A binder for this site on YoeB, a bacterial endoribonuclease, faces a surface of mixed chemistry. Nonpolar side chains from two helices and a neighboring strand lie among lysines and glutamates, so covering the greasy groups also means approaching charged ones that are costly to strip of water.

The target sequence is: MWKVEYTKQAVKDLEKIKQASLTSSVKGLVEILKVNPYQNPPPYEKLVGDLSGAYSRRINIKHRLVYSIDKDKRYVRILRMWTHYE

The starting binder is a nanobody of 126 residues: QVQLQESGGGLVQAGGSLRLSCAASGGIDRILIMAWFRQAPGKAREFAAGIIIILDTIDYEDSVKGRFTISRDNAKNTMYLQMNSLKPEDTAVYYCAAASPSPSLNVHVEYYYAYWGKGTQVTVSS

Backbone model:
Amino acid sequence: MWKVEYTKQAVKDLEKIKQASLTSSVKGLVEILKVNPYQNPPPYEKLVGDLSGAYSRRINIKHRLVYSIDKDKRYVRILRMWTHYE
Amino acid sequence: QVQLQESGGGLVQAGGSLRLSCAASGGIDRILIMAWFRQAPGKAREFAAGIIIILDTIDYEDSVKGRFTISRDNAKNTMYLQMNSLKPEDTAVYYCAAASPSPSLNVHVEYYYAYWGKGTQVTVSS
């Protein structure tokens, strides 16, 4: 099992997720990450640019879960839960 | 202020079960995570089980996984810990803890919990 932790910004993003009624969708993705952060399906993207080394999974058509993986310590760090419009 | 009250501890024989309760009152709308920690005699206090309330995601320490189960009663603002197949090494004071948002969130890390109950003793005899 992989441990999951949240950055300060990801904790703030949780309030937006609750307001958008997306908590069940996020829970489903987090449970996948706890079992295997590389699981496919559902698909994920490896990010480039400013977020190089991070990964993204779709929460819905507008929102993405962005995280990093530490293979050595076997944990996943949730960085953002956000939309392109933020 | 958030106040936490544990109950349900006691003496039980190995293989037995107990159900702990943690009743929360005060500014509970601000609570993001709740957890059970335990402190065995002569040892540091350790994480046992925790829940991120907004996501309903639950983590267990490996030594209790499959034997302990967290649940919540939202109407009573109470978290429970069902402890089955108890072993003598489960003997400890069990503390309920809660946290609001902080610089980061990891349910396993004691430092992030601002609110603590006084603890309830669980003793498992051979």
């Amino acid at each position: 099992m992989w441990k999951v932790e949240y950055t300060k910004q990801a904790v703030k993003d949780l309030e937006k997720i609750k307001q958008a009624s997306l908590t069940s969708s996020v829970k489903g993705l987090v449970e996948i990450l706890k079992v295997n952060p590389y699981q496919n399906p559902p698909p994920y993207e490896k990010l480039v640019g400013d977020l190089s080394g991070a990964y993204s999974r779709r929460i819905n058509i507008k929102h993405r879960l962005v995280y990093s993986i530490d293979k050595d310590k076997r944990y996943v760090r949730i960085l953002r839960m956000w939309t392109h419009y933020e | 202020q958030v106040q936490l009250q544990e109950s349900g501890g006691g003496l039980v024989q190995a293989g037995g079960s107990l159900r702990l309760s943690c009743a929360a009152s005060g500014g509970i709308d601000r609570i993001l995570i709740m957890a059970w920690f335990r402190q065995a005699p002569g040892k540091a206090r350790e994480f046992a089980a925790g829940i991120i309330i907004i996501l309903d995601t639950i983590d267990y320490e490996d030594s209790v996984k499959g034997r302990f189960t967290i649940s919540r009663d939202n109407a009573k603002n109470t978290m429970y810990l069902q402890m089955n197949s108890l072993k003598p090494e489960d003997t400890a004071v069990y503390y309920c803890a809660a946290a609001s948002p902080s610089p980061s969130l990891n349910v396993h890390v004691e430092y992030y919990y601002a609110y603590w109950g006084k603890g309830t003793q669980v003793t498992v005899s051979s």

Residues are numbered sequentially along each chain, not by an antibody scheme. All structures and outcomes here are model predictions that have not been checked by experiment. At the start, the binder's CDR2 loop lies mainly against the target's helices, while CDR3 runs along the strand carrying target Tyr6. Each trial makes one or more swaps in the best design so far, the incumbent, and is compared with it.

## Trial 1: Leu55 to Thr

Binder Leu55, in CDR2, nestles among target Tyr6, Leu14, Thr23 and Val26. Swapping it for Thr is predicted to destabilize the complex severely, and the starting design remains the incumbent. The variant cannot be placed reliably on the target, so its contacts are unknown. Thr is shorter and carries a hydroxyl, and it probably covers this largely nonpolar patch poorly.

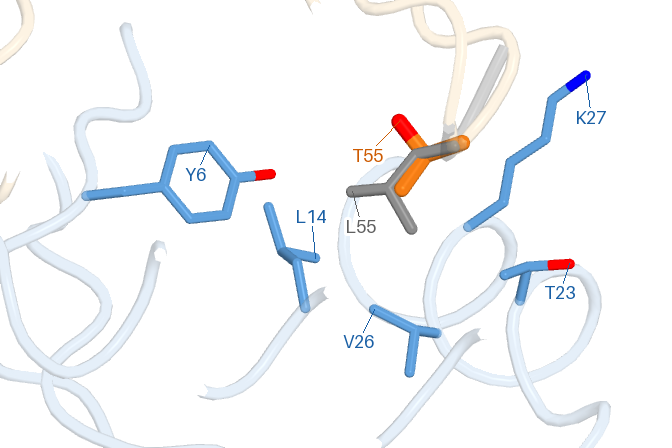
Binder Leu55 to Thr, laid onto the earlier design's pose, with the old side chain in gray, the new one in orange, and target Tyr6, Leu14, Thr23, Val26 and Lys27 in blue. Each close-up shows one of several predicted models, with close polar atoms joined by dashes; only those that persist from model to model count as bonds in the text.

## Trial 2: Leu55 to Ala

The same binder leucine, which spans from target Tyr6 to the helices, becomes Ala. This variant is predicted to bind far more weakly and is dropped. Again no dependable pose emerges. Ala adds no polar group, which suggests that losing the leucine's nonpolar bulk is damaging in itself.

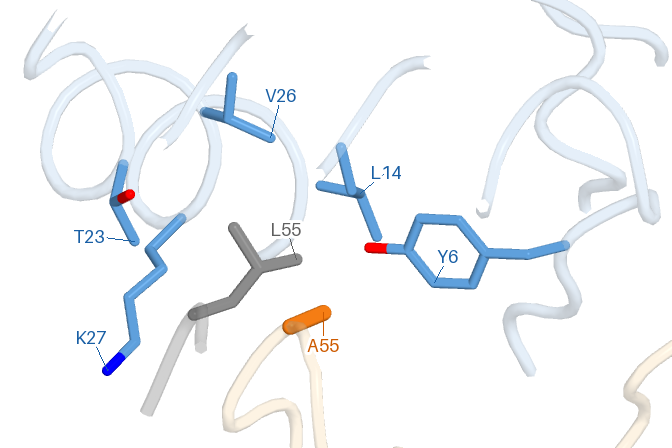
Binder Leu55 to Ala, with target Tyr6, Leu14, Thr23, Val26 and Lys27.

## Trial 3: Ile54 to Asn

Next door in CDR2, binder Ile54 rests against target Leu14 and Lys18. The swap to Asn is expected to hurt badly, and Ile stays. The variant's position on the target is uncertain. A leucine and the hydrocarbon stem of a lysine offer an amide little to hydrogen bond with, so Asn would likely shed water without compensation.

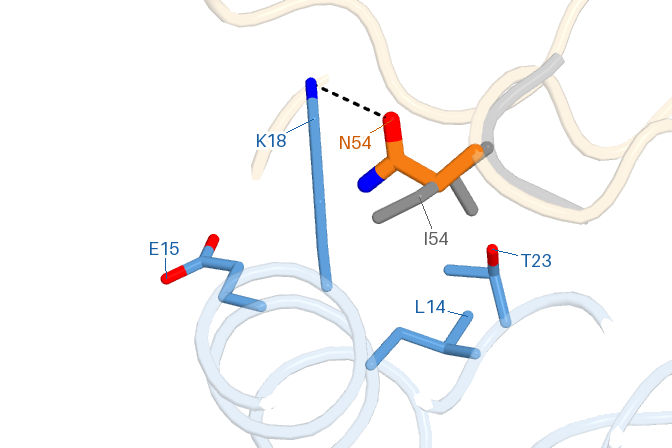
Binder Ile54 to Asn, with target Leu14, Glu15, Lys18 and Thr23.

## Trial 4: Asp56 to Glu

Binder Asp56, in CDR2, holds target Lys27 through a salt bridge and a backbone hydrogen bond. Lengthening it to Glu is predicted to be harmless but no improvement, so the incumbent stands. The backbone bond survives, while the salt bridge disappears. That ion pair may be worth little, as is common where water competes for both charges.

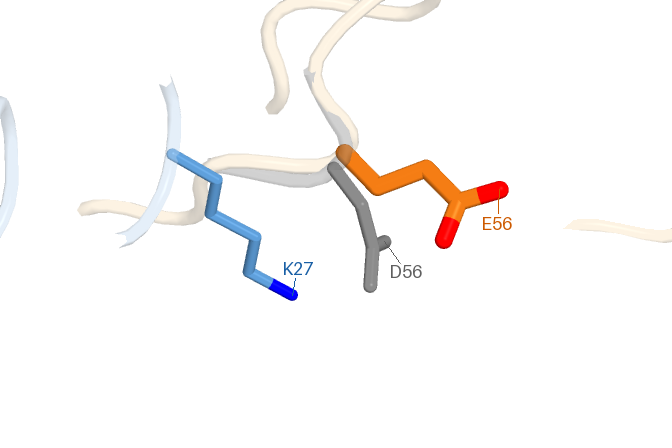
Binder Asp56 to Glu, with target Lys27.

## Trial 5: Ile28 to Val, Ser102 to Gly, Leu105 to Val

Binder Ile28, in CDR1, has no lasting contact with the target. In CDR3, Ser102 grazes target Lys8, and Leu105 lies against target Tyr6 and Val11 while making a backbone-to-backbone hydrogen bond with that tyrosine. Together the three swaps are predicted to stabilize the complex, and all pass into the new incumbent.

Val28 still makes no steady contact, and Gly102 still only grazes target Lys8. Val105 keeps both interactions with target Tyr6 but releases Val11, which binder Leu32 in CDR1 now covers. Binder Pro103 loses its backbone hydrogen bond with target Lys8. The loops may settle into a better fit, but no single swap can be credited.

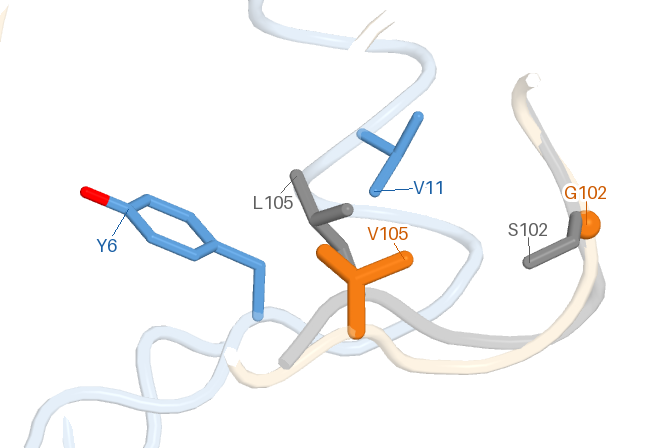
Binder Leu105 to Val and Ser102 to Gly, with target Tyr6 and Val11.

## Trial 6: Ile52 to Gln, Asp59 to Glu, Asn106 to Leu

In the binder's CDR2, Ile52 leans on target Tyr6 and Asp59 forms a salt bridge with target Lys34. In CDR3, Asn106 touches target Glu5. The triple swap is predicted to be very harmful and is discarded. It yields no trustworthy pose, and the blame cannot be apportioned. An amide beside the aromatic ring, a displaced carboxylate and a greasy group beside an acid are all plausible costs.

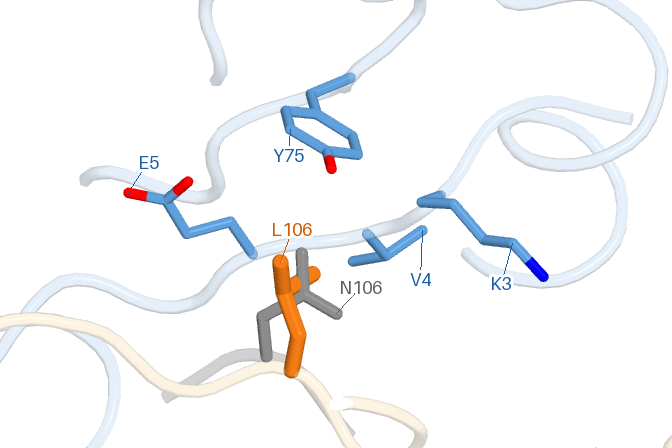
Binder Asn106 to Leu, with target Lys3, Val4, Glu5 and Tyr75.

## Trial 7: Pro103 to Arg

Binder Pro103, in CDR3, makes only glancing contact with target Lys8 and Val11. With Arg in its place, the design is predicted to bind much more tightly and becomes the incumbent. Arg103 brushes the same residues just as lightly, so the contacts do not explain the gain. Removing the proline ring might let the loop adopt a more favorable backbone shape.

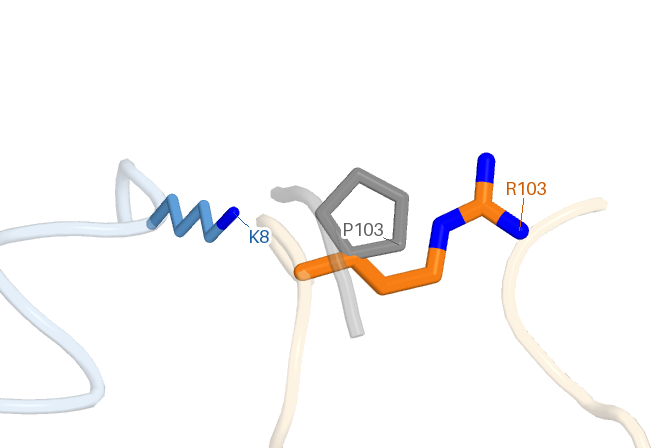
Binder Pro103 to Arg, with target Lys8.

## Trial 8: Ile54 to Leu

In the incumbent, binder Ile54 sits against target Lys18. The variant with its isomer Leu is predicted to bind worse and is not kept. Leu54 reaches both Leu14 and Lys18 of the target, so no missing contact accounts for the loss. Taken with the Asn result, this suggests that the position prefers both the nonpolar character of Ile and its branching close to the backbone.

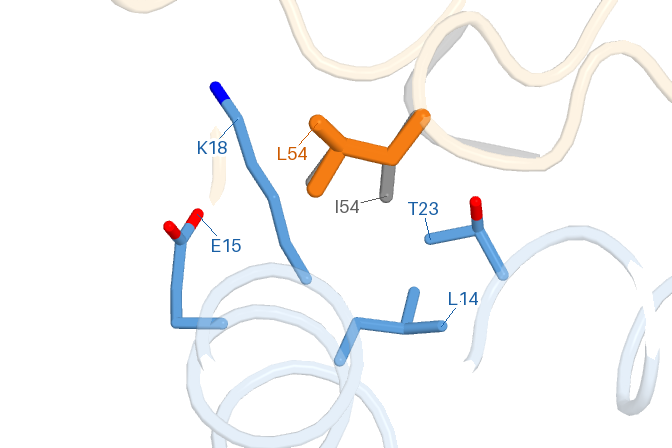
Binder Ile54 to Leu, with target Leu14, Glu15, Lys18 and Thr23.

## Trial 9: Ser104 to Tyr

Binder Ser104, in CDR3, lies against target Thr7. Swapping it for Tyr is predicted to destabilize the complex greatly, and Ser stays. Tyr104 loses the contact with target Thr7 and only skims Tyr6. The rigid ring may be hard to accommodate without disturbing how the binder sits.

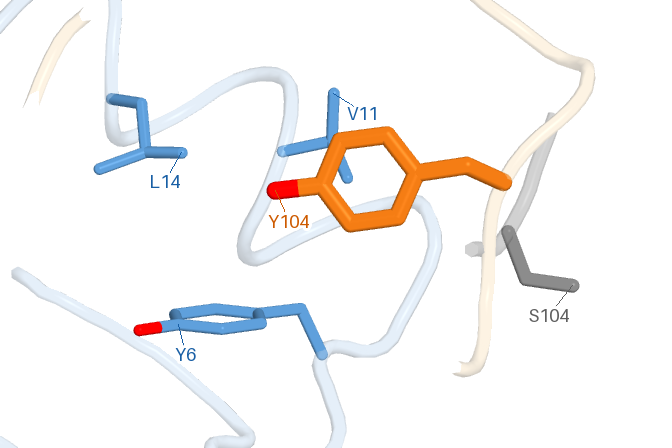
Binder Ser104 to Tyr, with the old binder laid onto the new pose beside target Tyr6, Val11 and Leu14.

## Trial 10: Leu55 to Tyr

Binder Leu55, still surrounded by target Tyr6, Leu14, Thr23 and Val26, gives way to an aromatic residue. The swap is expected to hurt a great deal, leaving the incumbent in place. No reliable bound arrangement is found. Since smaller residues also fare poorly, the patch probably selects for shape, and a long, flat phenol may not fit.

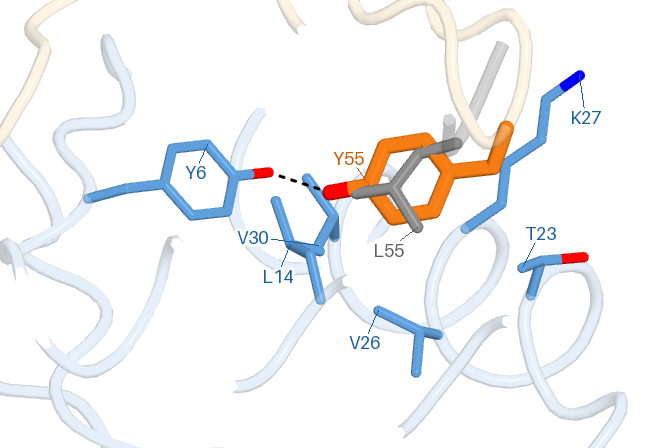
Binder Leu55 to Tyr, with target Tyr6, Leu14, Thr23, Val26, Lys27 and Val30.

## Trial 11: Leu55 to Gly

This swap removes the binder side chain that occupies that same patch by target Tyr6 and Leu14. The variant is predicted to bind far worse, so Leu is retained. Its pose is too uncertain to interpret. Gly presumably leaves the patch uncovered, as Ala would, and may also loosen CDR2.

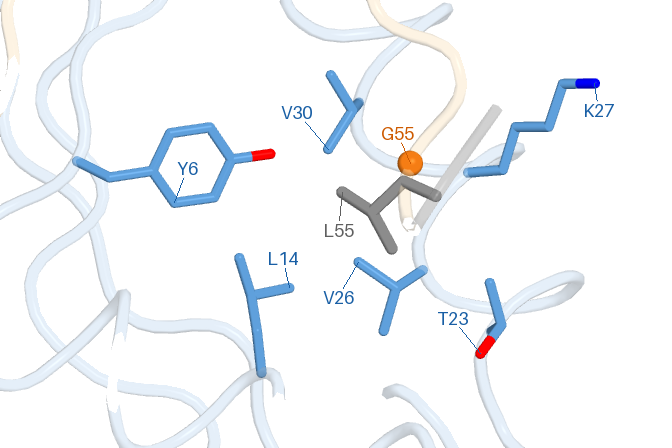
Binder Leu55 to Gly, with target Tyr6, Leu14, Thr23, Val26, Lys27 and Val30.

## Trial 12: Ile52 to Val

Binder Ile52 presses against target Tyr6, and Val is one carbon smaller. The swap is predicted to be helpful and joins the incumbent. Val52 now touches that tyrosine only faintly, while in CDR3 binder Ser104 gains a hydrogen bond to the backbone of target Lys8. Trimming CDR2 here may give CDR3 room to seat better.

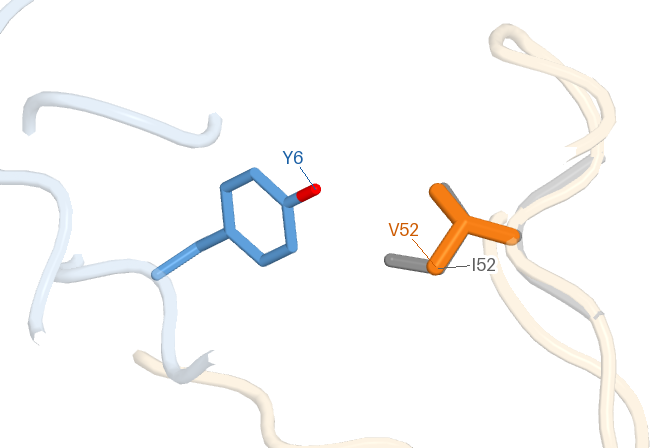
Binder Ile52 to Val, with target Tyr6.

## Trial 13: Ser104 to Arg

Binder Ser104 now both touches target Thr7 and bonds to the backbone of Lys8. The Arg variant is predicted to bind about equally well, and the incumbent keeps Ser. Arg104 retains the contact with target Thr7 and trades the hydrogen bond for a salt bridge with target Glu5, but it also approaches the like charge of target Arg77. The gains and costs plausibly cancel.

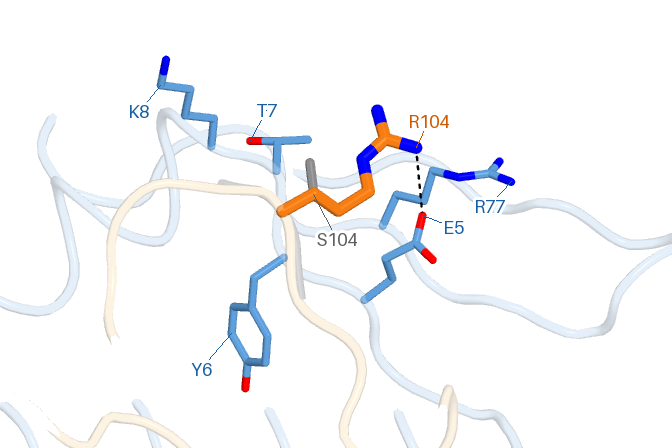
Binder Ser104 to Arg, with target Glu5, Thr7, Lys8 and Arg77.

## Trial 14: Ser104 to Tyr, with Val52 present

Tyr again replaces binder Ser104, this time in a design where the serine engages both Thr7 and the Lys8 backbone of the target. The variant is predicted to bind more weakly and is set aside. Tyr104 lies against target Glu5, Thr7 and Arg77, and binder Val105 picks up target Val11, but the hydrogen bond is gone. Bulk alone is an unlikely cause, because Arg is tolerated. More probably, Tyr gives up a polar interaction without supplying another.

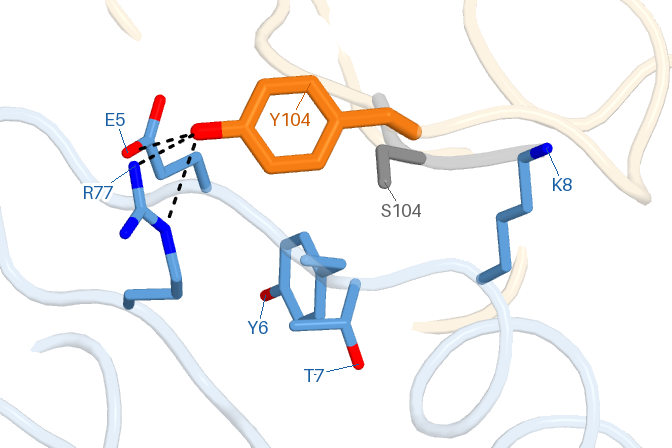
Binder Ser104 to Tyr, with target Glu5, Thr7, Lys8 and Arg77.

## Trial 15: Thr57 to Leu

Binder Thr57, in CDR2, rests on target Lys27 and Val30. The swap to Leu is predicted to be neutral and is not carried forward. Leu57 keeps target Val30 and touches Glu31 in place of Lys27. It seems to exchange one contact along the helix for another of similar worth.

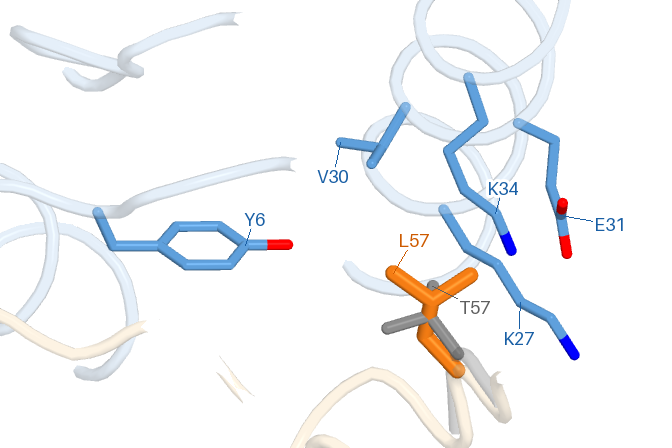
Binder Thr57 to Leu, with target Tyr6, Lys27, Val30, Glu31 and Lys34.

## Trial 16: Ser104 to Tyr, Val105 to Ile, Asn106 to His

Three consecutive CDR3 residues change. Binder Ser104 engages target Thr7 and the Lys8 backbone, Val105 lies on target Tyr6 and pairs with its backbone, and Asn106 touches target Glu5. The combination is predicted to destabilize the complex strongly, and none of it is kept.

Tyr104 still touches target Thr7 but lacks the hydrogen bond. Ile105 preserves the interactions with target Tyr6 and adds Val11, and His106 both touches and hydrogen bonds to target Glu5. These added contacts give no hint of so large a loss. Tyr104 is the natural suspect, given its showing alone, though the other swaps may contribute.

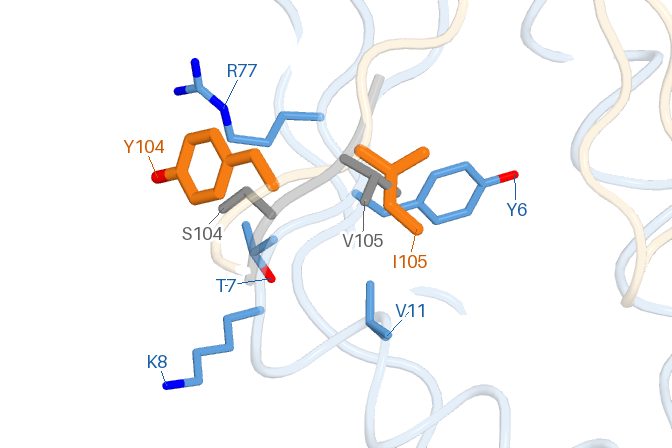
Binder Ser104 to Tyr and Val105 to Ile, with target Tyr6, Thr7, Lys8, Val11 and Arg77.

## The resulting design

The best design overall is the incumbent from trial 12, carrying Ile28 to Val, Ile52 to Val, Ser102 to Gly, Pro103 to Arg and Leu105 to Val. It is predicted to bind far better than the starting nanobody, and its interface is modelled with confidence.

Its sequence is: QVQLQESGGGLVQAGGSLRLSCAASGGVDRILIMAWFRQAPGKAREFAAGIVIILDTIDYEDSVKGRFTISRDNAKNTMYLQMNSLKPEDTAVYYCAAASPGRSVNVHVEYYYAYWGKGTQVTVSS

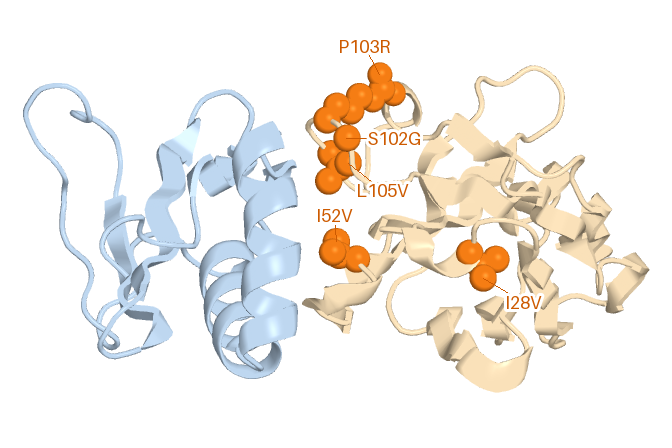
The whole final complex, with the target in pale blue, the binder in pale orange, and the side chains that differ from the start as orange spheres.

## What this target wants from a binder

The predictions favor an aliphatic center in CDR2, with binder Leu55 among target Tyr6, Leu14, Thr23 and Val26, and binder Ile54 against target Leu14 and Lys18. At binder position 52, they prefer Val to the larger Ile. Around this center, binder Asp56 and Asp59 pair with target Lys27 and Lys34, backed by hydrogen bonds from the backbones of binder Asp56 and Ile58. Part of this rim appears forgiving, accepting Glu at 56 or Leu at 57.

In CDR3, the favored arrangement pairs the backbone of binder Val105 with target Tyr6, while binder Asn106 and His108 follow the strand over target Glu5 and Lys3. Binder Leu32 covers target Val11 from CDR1. Binder position 104 does best with a side chain that makes a polar link, either Ser to the target's backbone or Arg to its Glu5. At 103, Arg is strongly preferred to Pro despite scant contact.

The predictions argue against shrinking binder Leu55 or making it aromatic, against Asn or even Leu at 54, and against Tyr at 104. They also caution against choosing side chains merely because they touch more of the target, since shape and well-placed polar bonds appear to matter more here.